# Designing a minibinder against SSU72

The target was RNA polymerase II subunit A C-terminal domain phosphatase SSU72.

Target sequence: MPLRVAVVCSSNQNRSMEAHNILSKRGFNVRSFGTGTHVKLPGPAPDKPNVYDFKTTYDQMYNDLLRKDKELYTQNGILHMLDRNRRIKPRPERFQSCKDLFDLILTCEERVYDQVVEDLNSREQETCQPVHVVNVDIQDNPEEATLGAFLICELCQCIQHTEDMENEIEELLQEFEEKSGRAFLHTVCFY

Starting binder sequence: MSAYDILSPRDKRYLRKVLSIFYGRSMESVSEEEIKELFEEFLRERLGGNIEAILRILKIFRR

Co-folded model of the target and the binder:
């Protein structure tokens, strides 16, 4: 069975979508999500973000920001990001609303990791199938998102080629900690 | 001296894998001249011209 992968950040805009894009180009069965209550994108000032609900499409966000300030959102790369996102799927998705099963869930910060684990543990168990939740901290900027996407992609490639994921995953994560200089969190949840 | 020329022969091989993934096409038969052009575009557009960032990506593939 192909590995079922989820990549998760807060808003399903930058980090999870960069990873989604790269993983899907590599042929993985991948979905992407956010855990936040709302979608937040940078605005004209740090205290003035653009806020959308998860029902808003990437196309609607694109057109809204184009109308508001084409120069700002072209210059800061957000229109390019939204254009990339709308080619992948119509809208951001919230992890807590998805009941599909995954084998591996990659989160981009400890807060998102905690939210995913809490949500999985709150569900009524039906199949008792394991899911691995792995966190690596990725800062929410374009360069870090690109690095994080390749890191996640190579990790997924190595996991897919293991003979026994359950026995090999901890050693793989230690290897990736050494290569990247980043700490990995890991736990197993059950559907 | 270009950012490409700084890379070791080993890292140039890993670079082909990175570019293949990013552009969604095989780089196995692509000329070194075209690889250099694609690399400079990738570095500029995705990594802000940051050579340290590409070295960090390539390190992921090292054993």
């Amino acid at each position: 069975m192909p590995l079922r992968v989820a990549v998760v950040c807060s808003s399903n805009q930058n980090r999870s979508m960069e990873a989604h894009n790269i993983l899907s180009k590599r042929g993985f069965n991948v979905r992407s999500f956010g855990t936040g209550t709302h979608v937040k994108l940078p605005g004209p000032a740090p205290d003035k973000p653009n806020v959308y609900d998860f029902k808003t499409t990437y196309d609607q966000m694109y057109n809204d920001l184009l109308r508001k300030d084409k120069e700002l959102y072209t210059q800061n790369g957000i229109l390019h990001m939204l254009d990339r996102n709308r080619r992948i799927k119509p809208r951001p998705e919230r992890f807590q609303s998805c009941k599909d099963l995954f084998d591996l869930i990659l989160t981009c910060e400890e807060r998102v990791y905690d939210q995913v684990v809490e949500d999985l543990n709150s569900r009524e168990q039906e199949t008792c199938q394991p899911v691995h939740v792995v966190n690596v901290d990725i800062q929410d900027n374009p360069e870090e998102a690109t690095l994080g996407a390749f890191l996640i992609c190579e990790l997924c490639q190595c996991i897919q080629h293991t003979e026994d994921m359950e026995n090999e995953i901890e050693e793989l994560l230690q290897e990736f900690e050494e290569k990247s200089g980043r700490a990995f969190l890991h736990t197993v949840c059950f559907y | 001296m270009s950012a490409y020329d700084i890379l070791s022969p080993r890292d140039k091989r890993y670079l082909r894998k990175v570019l293949s993934i990013f552009y969604g096409r095989s780089m196995e038969s692509v000329s070194e001249e075209e690889i250099k052009e694609l690399f400079e575009e990738f570095l500029r557009e995705r990594l802000g011209g940051n050579i340290e960032a590409i070295l960090r990506i390539l390190k992921i593939f090292r054993r």

All the structures and binding outcomes described here were computed by prediction, and none was measured at the bench.

## Charges and hydrophobic contacts on the three helices

The first design changed the binder from R to W at position 46 and R to Q at position 62. Computed binding fell sharply. On helix 2, binder R46 had formed a salt bridge with target E18 and a hydrogen bond with target T146, while binder R62, in the tail, only grazed target K179. The variant could not be placed reliably. Losing the salt bridge was a plausible cause, though the two edits could not be separated.

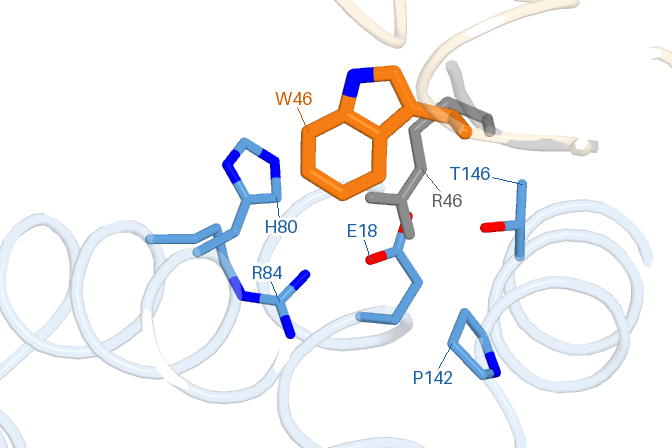
R to W at position 46, with the old side chain gray, the new one orange, and target E18, R84 and T146 blue. These views use one predicted model apiece and draw its polar contacts as dashes; a bond that most other predictions lack is treated as absent in the text.

Next came R to N at position 56 and I to V at position 60, both on helix 3. The modelled interaction got weaker. Binder N56 still lay against target L147 but lacked arginine's salt bridge to target E144. Valine, a carbon smaller than isoleucine, kept target L151 and E154 but no longer reached F150. Either loss could have mattered.

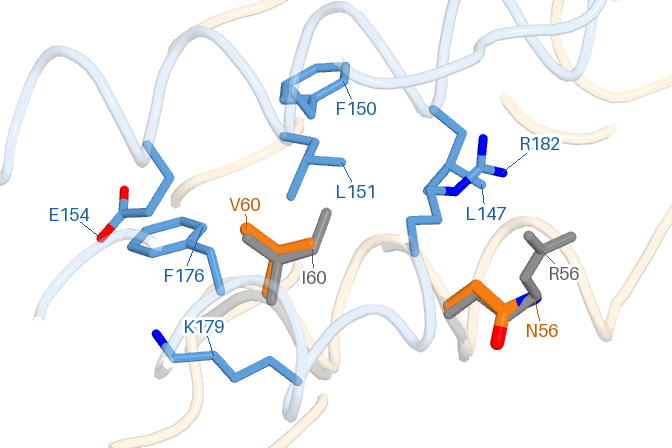
R to N at position 56 and I to V at position 60, with target L147, F150, L151 and E154.

With V to L at position 18 and R to Y at position 46, computed binding went far down. Binder V18, on helix 1, had rested on target F150, and no trustworthy arrangement emerged for the variant. Leucine may have crowded that spot, and a neutral tyrosine could not replace the charge paired with target E18.

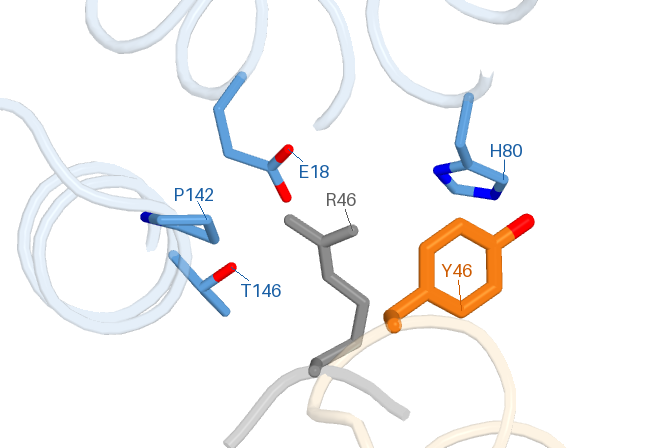
R to Y at position 46, beside target E18, H80, P142 and T146.

Another design combined V to K at position 18 with F to L at position 22, and the modelled interaction became much weaker. Both original residues had packed against target F150, with binder F22 also covering target I22. The new placement was uncertain, but burying a lysine's charge against an aromatic patch would probably be costly.

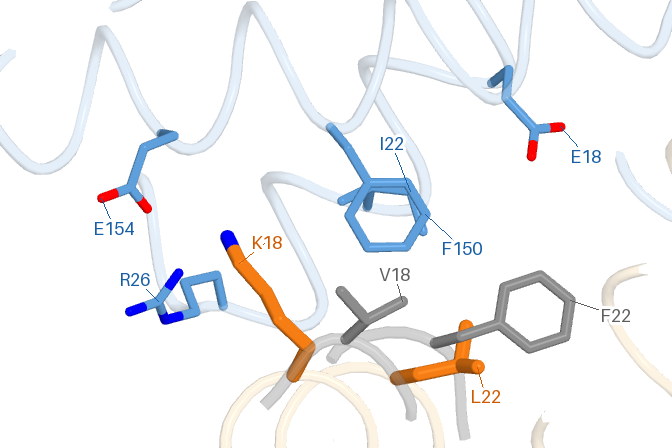
V to K at position 18 and F to L at position 22, overlaid on the incumbent's pose near target I22 and F150.

Three edits followed: D to Q at position 11, R to K at position 46 and R to E at position 62. Computed binding went up, and this design became the incumbent. Binder K46 kept the salt bridge to target E18 and made a backbone hydrogen bond with target T146. Binder E62 gained a backbone hydrogen bond with target K179, whose positive charge may prefer an acidic neighbour. Position 11 stayed off the interface, and binder I60 slipped off target F150. No single edit could claim the gain.

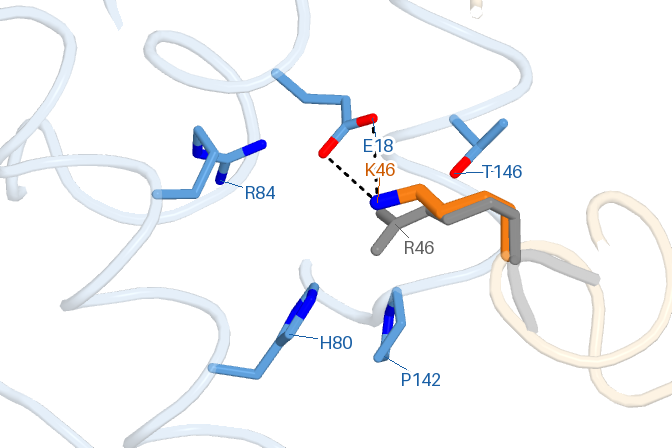
R to K at position 46, among target E18, H80, R84 and T146.

## Helix 2, helix 3 and the tail

On this background, K to Y at position 46 and L to A at position 47 weakened the modelled interaction greatly. The edits removed the charge facing target E18 and most of the side chain that had leaned on target T146. The prediction found no convincing complex, perhaps because helix 2 lost two adjacent holds at once.

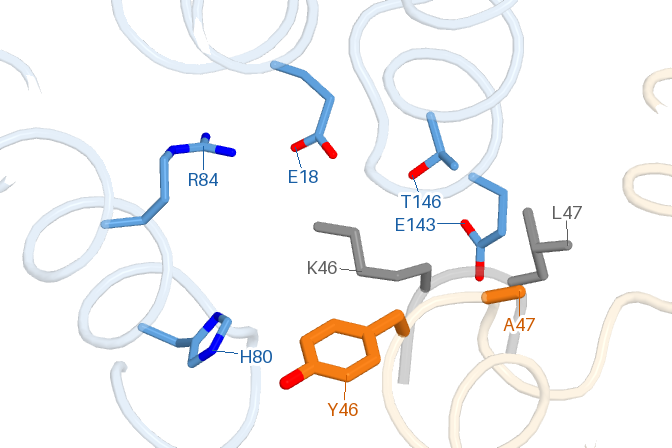
K to Y at position 46 and L to A at position 47, overlaid on the incumbent's pose near target E18 and T146.

The next design carried I to V at position 60, E to Q at position 62 and R to F at position 63. Computed binding went down. Binder F63 removed a positive charge near target K179 and packed against that residue and target F176. However, binder positions 60 and 62 both lost their backbone hydrogen bonds to target K179, and the new packing apparently did not compensate.

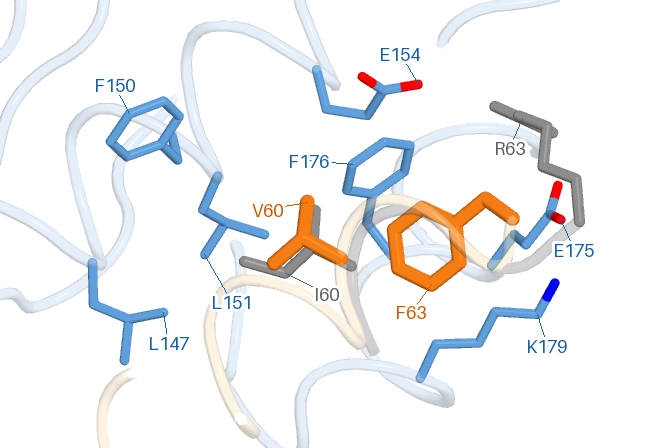
I to V at position 60 and R to F at position 63, with target L151, E154, F176 and K179.

Editing A to Y at position 53 and R to H at position 56 brought a large drop in computed binding. Binder A53 had just brushed target L147, while binder R56 lay across it and paired with target E144. With no dependable model of the variant, crowding by tyrosine and loss of the charge pair both remained possible.

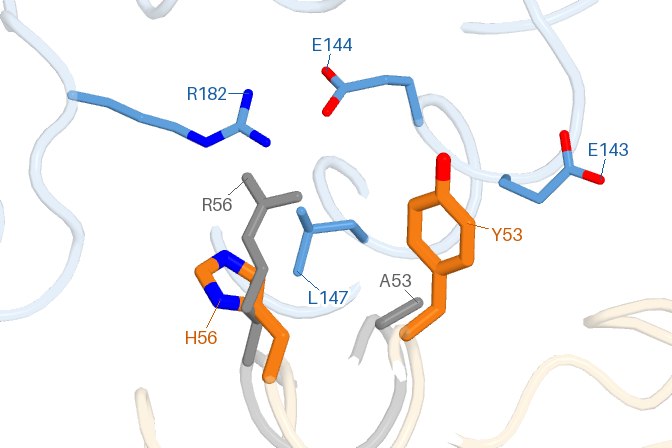
A to Y at position 53 and R to H at position 56, near target E143, E144, L147 and R182.

After Y to E at position 23 and K to Q at position 46, the modelled interaction was weaker. Position 23 had no lasting target contact in either form. Binder Q46 only skimmed target E18, T146 and their neighbours, although binder L47 picked up target E143. This suggested that a polar side chain at position 46 was a poor substitute for a charged one.

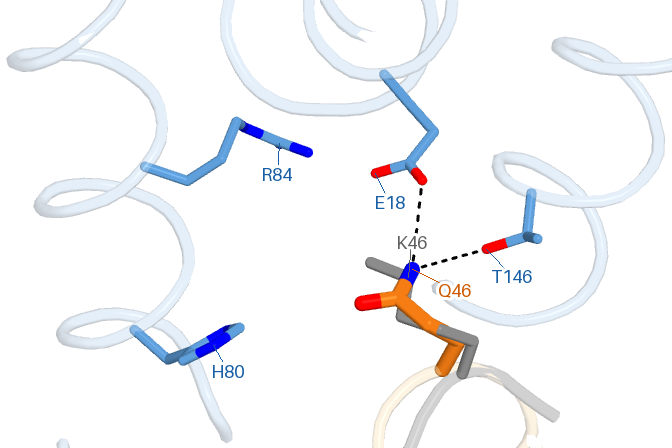
K to Q at position 46, with target E18, H80, R84 and T146.

L to V at position 47 was then paired with E to P at position 62. Computed binding dropped steeply. The original residues had engaged target T146 and K179 respectively, and the variant's position was unresolved. Valine has less reach than leucine and suits a helix less well, while proline could have bent the tail away from its hydrogen bond.

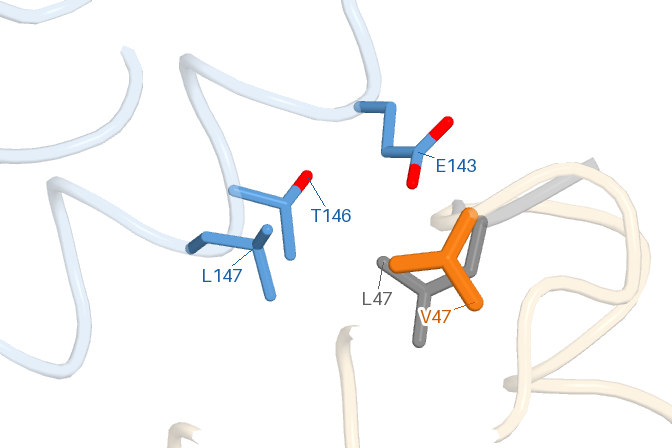
L to V at position 47, beside target E143, T146 and L147.

A design with V to T at position 18, L to Y at position 47 and R to Y at position 63 gave a far weaker modelled interaction. It had no credible docking arrangement. Threonine introduced a hydroxyl where valine had met target F150, and tyrosine added bulk where leucine had met target T146. Either might have outweighed any relief from removing the arginine near target K179.

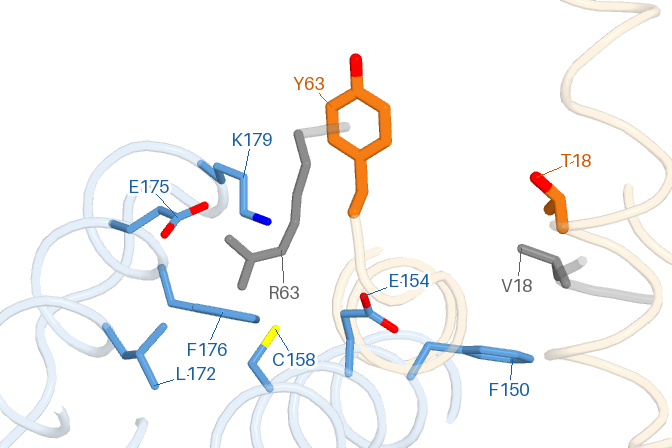
V to T at position 18 and R to Y at position 63, overlaid on the incumbent's pose with target F150, F176 and K179.

## Around target F150 and R26

I to A at position 21, together with F to Y at position 42, sent computed binding far down. Binder I21 had touched target I22, R26 and F150, and binder F42 had covered target T146 and F150. The new contacts could not be read with confidence, but alanine probably left a gap, and tyrosine's hydroxyl may have been hard to bury.

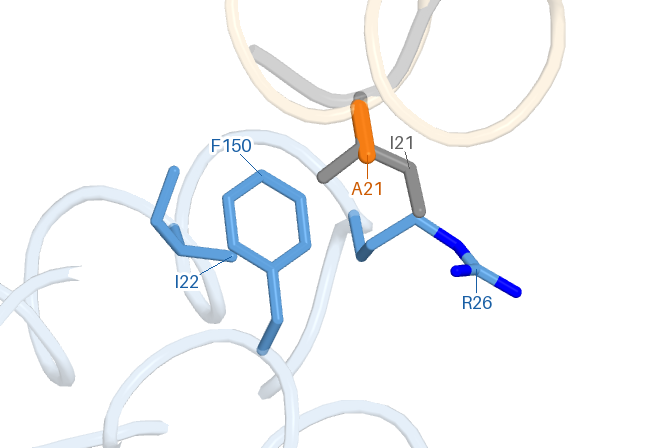
I to A at position 21, overlaid on the incumbent's pose against target I22, R26 and F150.

With A to N at position 3 and F to Y at position 22, the modelled interaction got stronger, and both edits were carried forward. Position 3 made no steady contact before or after. In the incumbent, binder F22 had retained only its backbone hydrogen bond to target K25, and Y22 made the same bond. The contacts did not explain the gain.

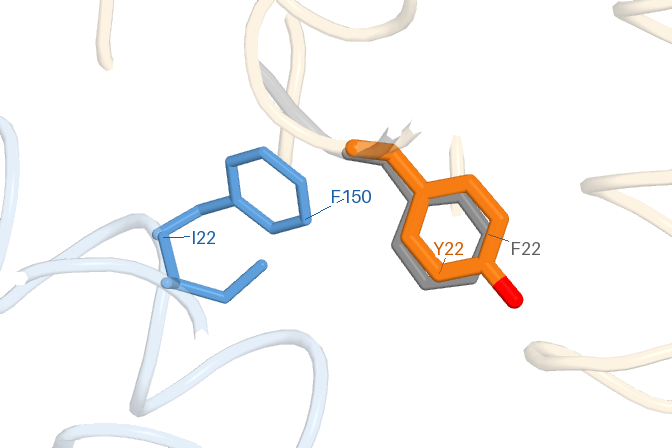
F to Y at position 22, near target I22 and F150.

Then came I to L at position 21 and L to V at position 47, which lowered computed binding greatly. Binder L21 kept target R26 and F150 and added C153. Binder V47 sat against target E143 instead of T146, and binder E62 lost its hydrogen bond to target K179. Valine at 47 had now appeared in two large losses, making it a suspect, though never on its own.

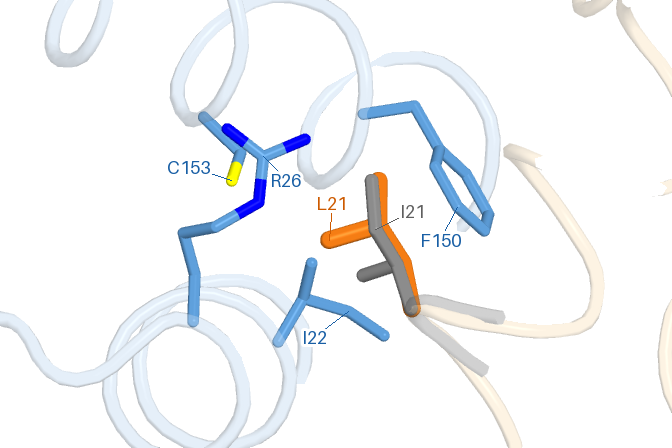
I to L at position 21, with target I22, R26, F150 and C153.

The following design made K to E at position 17 and V to A at position 30. Computed binding rose, giving a new incumbent. Binder K17 had started out paired with target E154 and close to the like-charged target R26, but by now had no steady contact. Binder E17 formed a salt bridge with target R26, at the price of sitting near target E154. Binder F61 also gained packing on target F150, while position 30 stayed out of contact. The new charge pair was a likely contributor, but was not isolated.

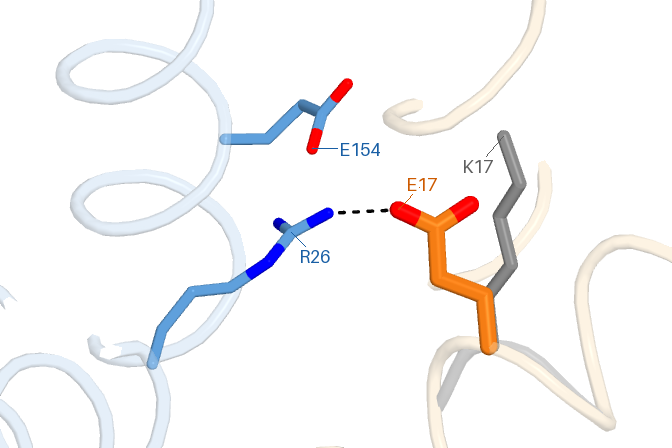
K to E at position 17, with target R26 and E154.

I to K at position 6 and I to L at position 60 left the modelled interaction essentially unchanged, so the incumbent stayed. Position 6 did not engage the target. Binder L60 kept target L151 and the backbone bond to target K179, and exchanged target E154 for F150 and S180. Meanwhile binder F61 came off target F150, so the gains and losses may have cancelled.

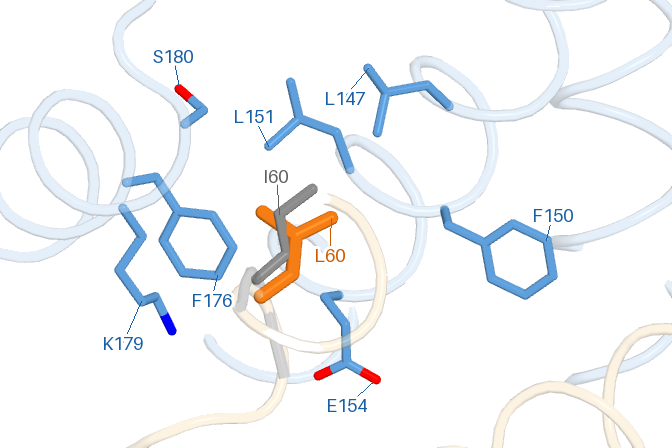
I to L at position 60, among target F150, L151, E154, K179 and S180.

V to L at position 18, Y to Q at position 22 and E to D at position 62 together cut computed binding sharply. Binder L18 still met target F150, and binder Q22 kept the backbone bond to target K25. The shorter D62 of the binder hardly reached target K179, and binder K46 lost its hydrogen bond to target T146, although binder I21 gained target I22. Such scattered changes suggested that the binder had shifted.

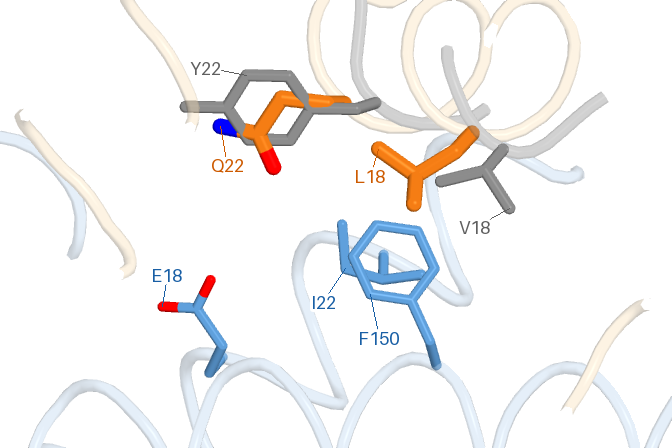
V to L at position 18 and Y to Q at position 22, with target E18, I22 and F150.

With Y to F at position 22 and K to Y at position 46, the modelled interaction became much weaker. Binder F22 added packing against target F150, as did binder I21 against target I22. Binder Y46 rested on target H80, giving up both the salt bridge to target E18 and the hydrogen bond to target T146. Those losses fitted the earlier results at position 46, though the reversal at 22 may also have contributed.

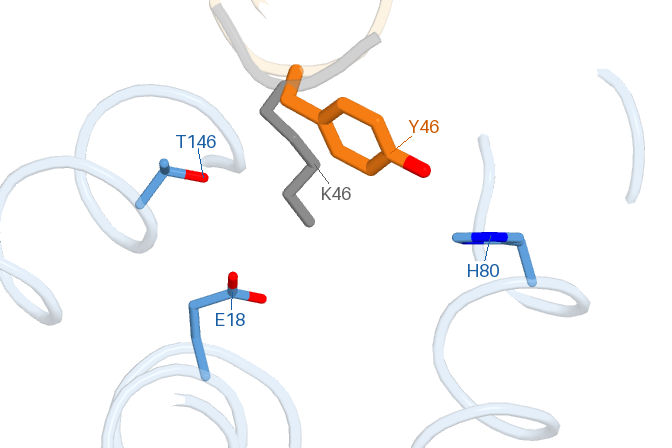
K to Y at position 46, beside target E18, H80 and T146.

## The interface as a whole

The best design was the incumbent produced by the edits at positions 17 and 30. It differed from the start by carrying N3, Q11, E17, Y22, A30, K46 and E62. Its computed binding was far higher than the starting design's, and its interface was predicted with confidence.

Final binder sequence: MSNYDILSPRQKRYLREVLSIYYGRSMESASEEEIKELFEEFLREKLGGNIEAILRILKIFER

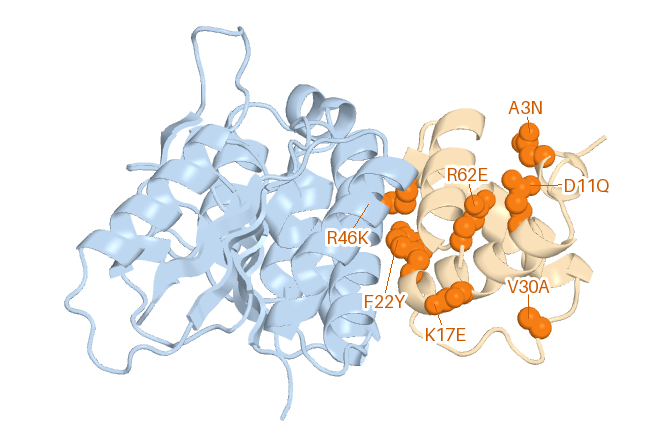
The whole final complex, with the target pale blue, the binder pale orange and side chains that differ from the start as orange spheres.

The predictions favored a hydrophobic centre, with binder V18, I21, F42, I57 and F61 gathered around target F150. Beside it, binder L47 covered target T146, binder R56 and I57 lay on target L147, and binder I60 met target L151. Leucine appeared tolerable at position 60, whereas both designs with valine there lost ground.

Around that centre, they favored complementary charges: lysine or arginine at binder position 46 for target E18, and glutamate at 17 for target R26. Glutamate at 62 and tyrosine at 22, which made backbone hydrogen bonds with target K179 and K25 respectively, also came with gains.

Because edits always came in groups, each preference is an inference. The most consistent predicted warnings were against removing the positive charge at binder position 46, especially for an aromatic ring, and against replacing binder V18 or L47, even with similar side chains. Fewer designs pointed the same way for binder I21 and R56. Extra packing at the rim did not rescue computed binding when the polar links to target E18 or K179 were lost.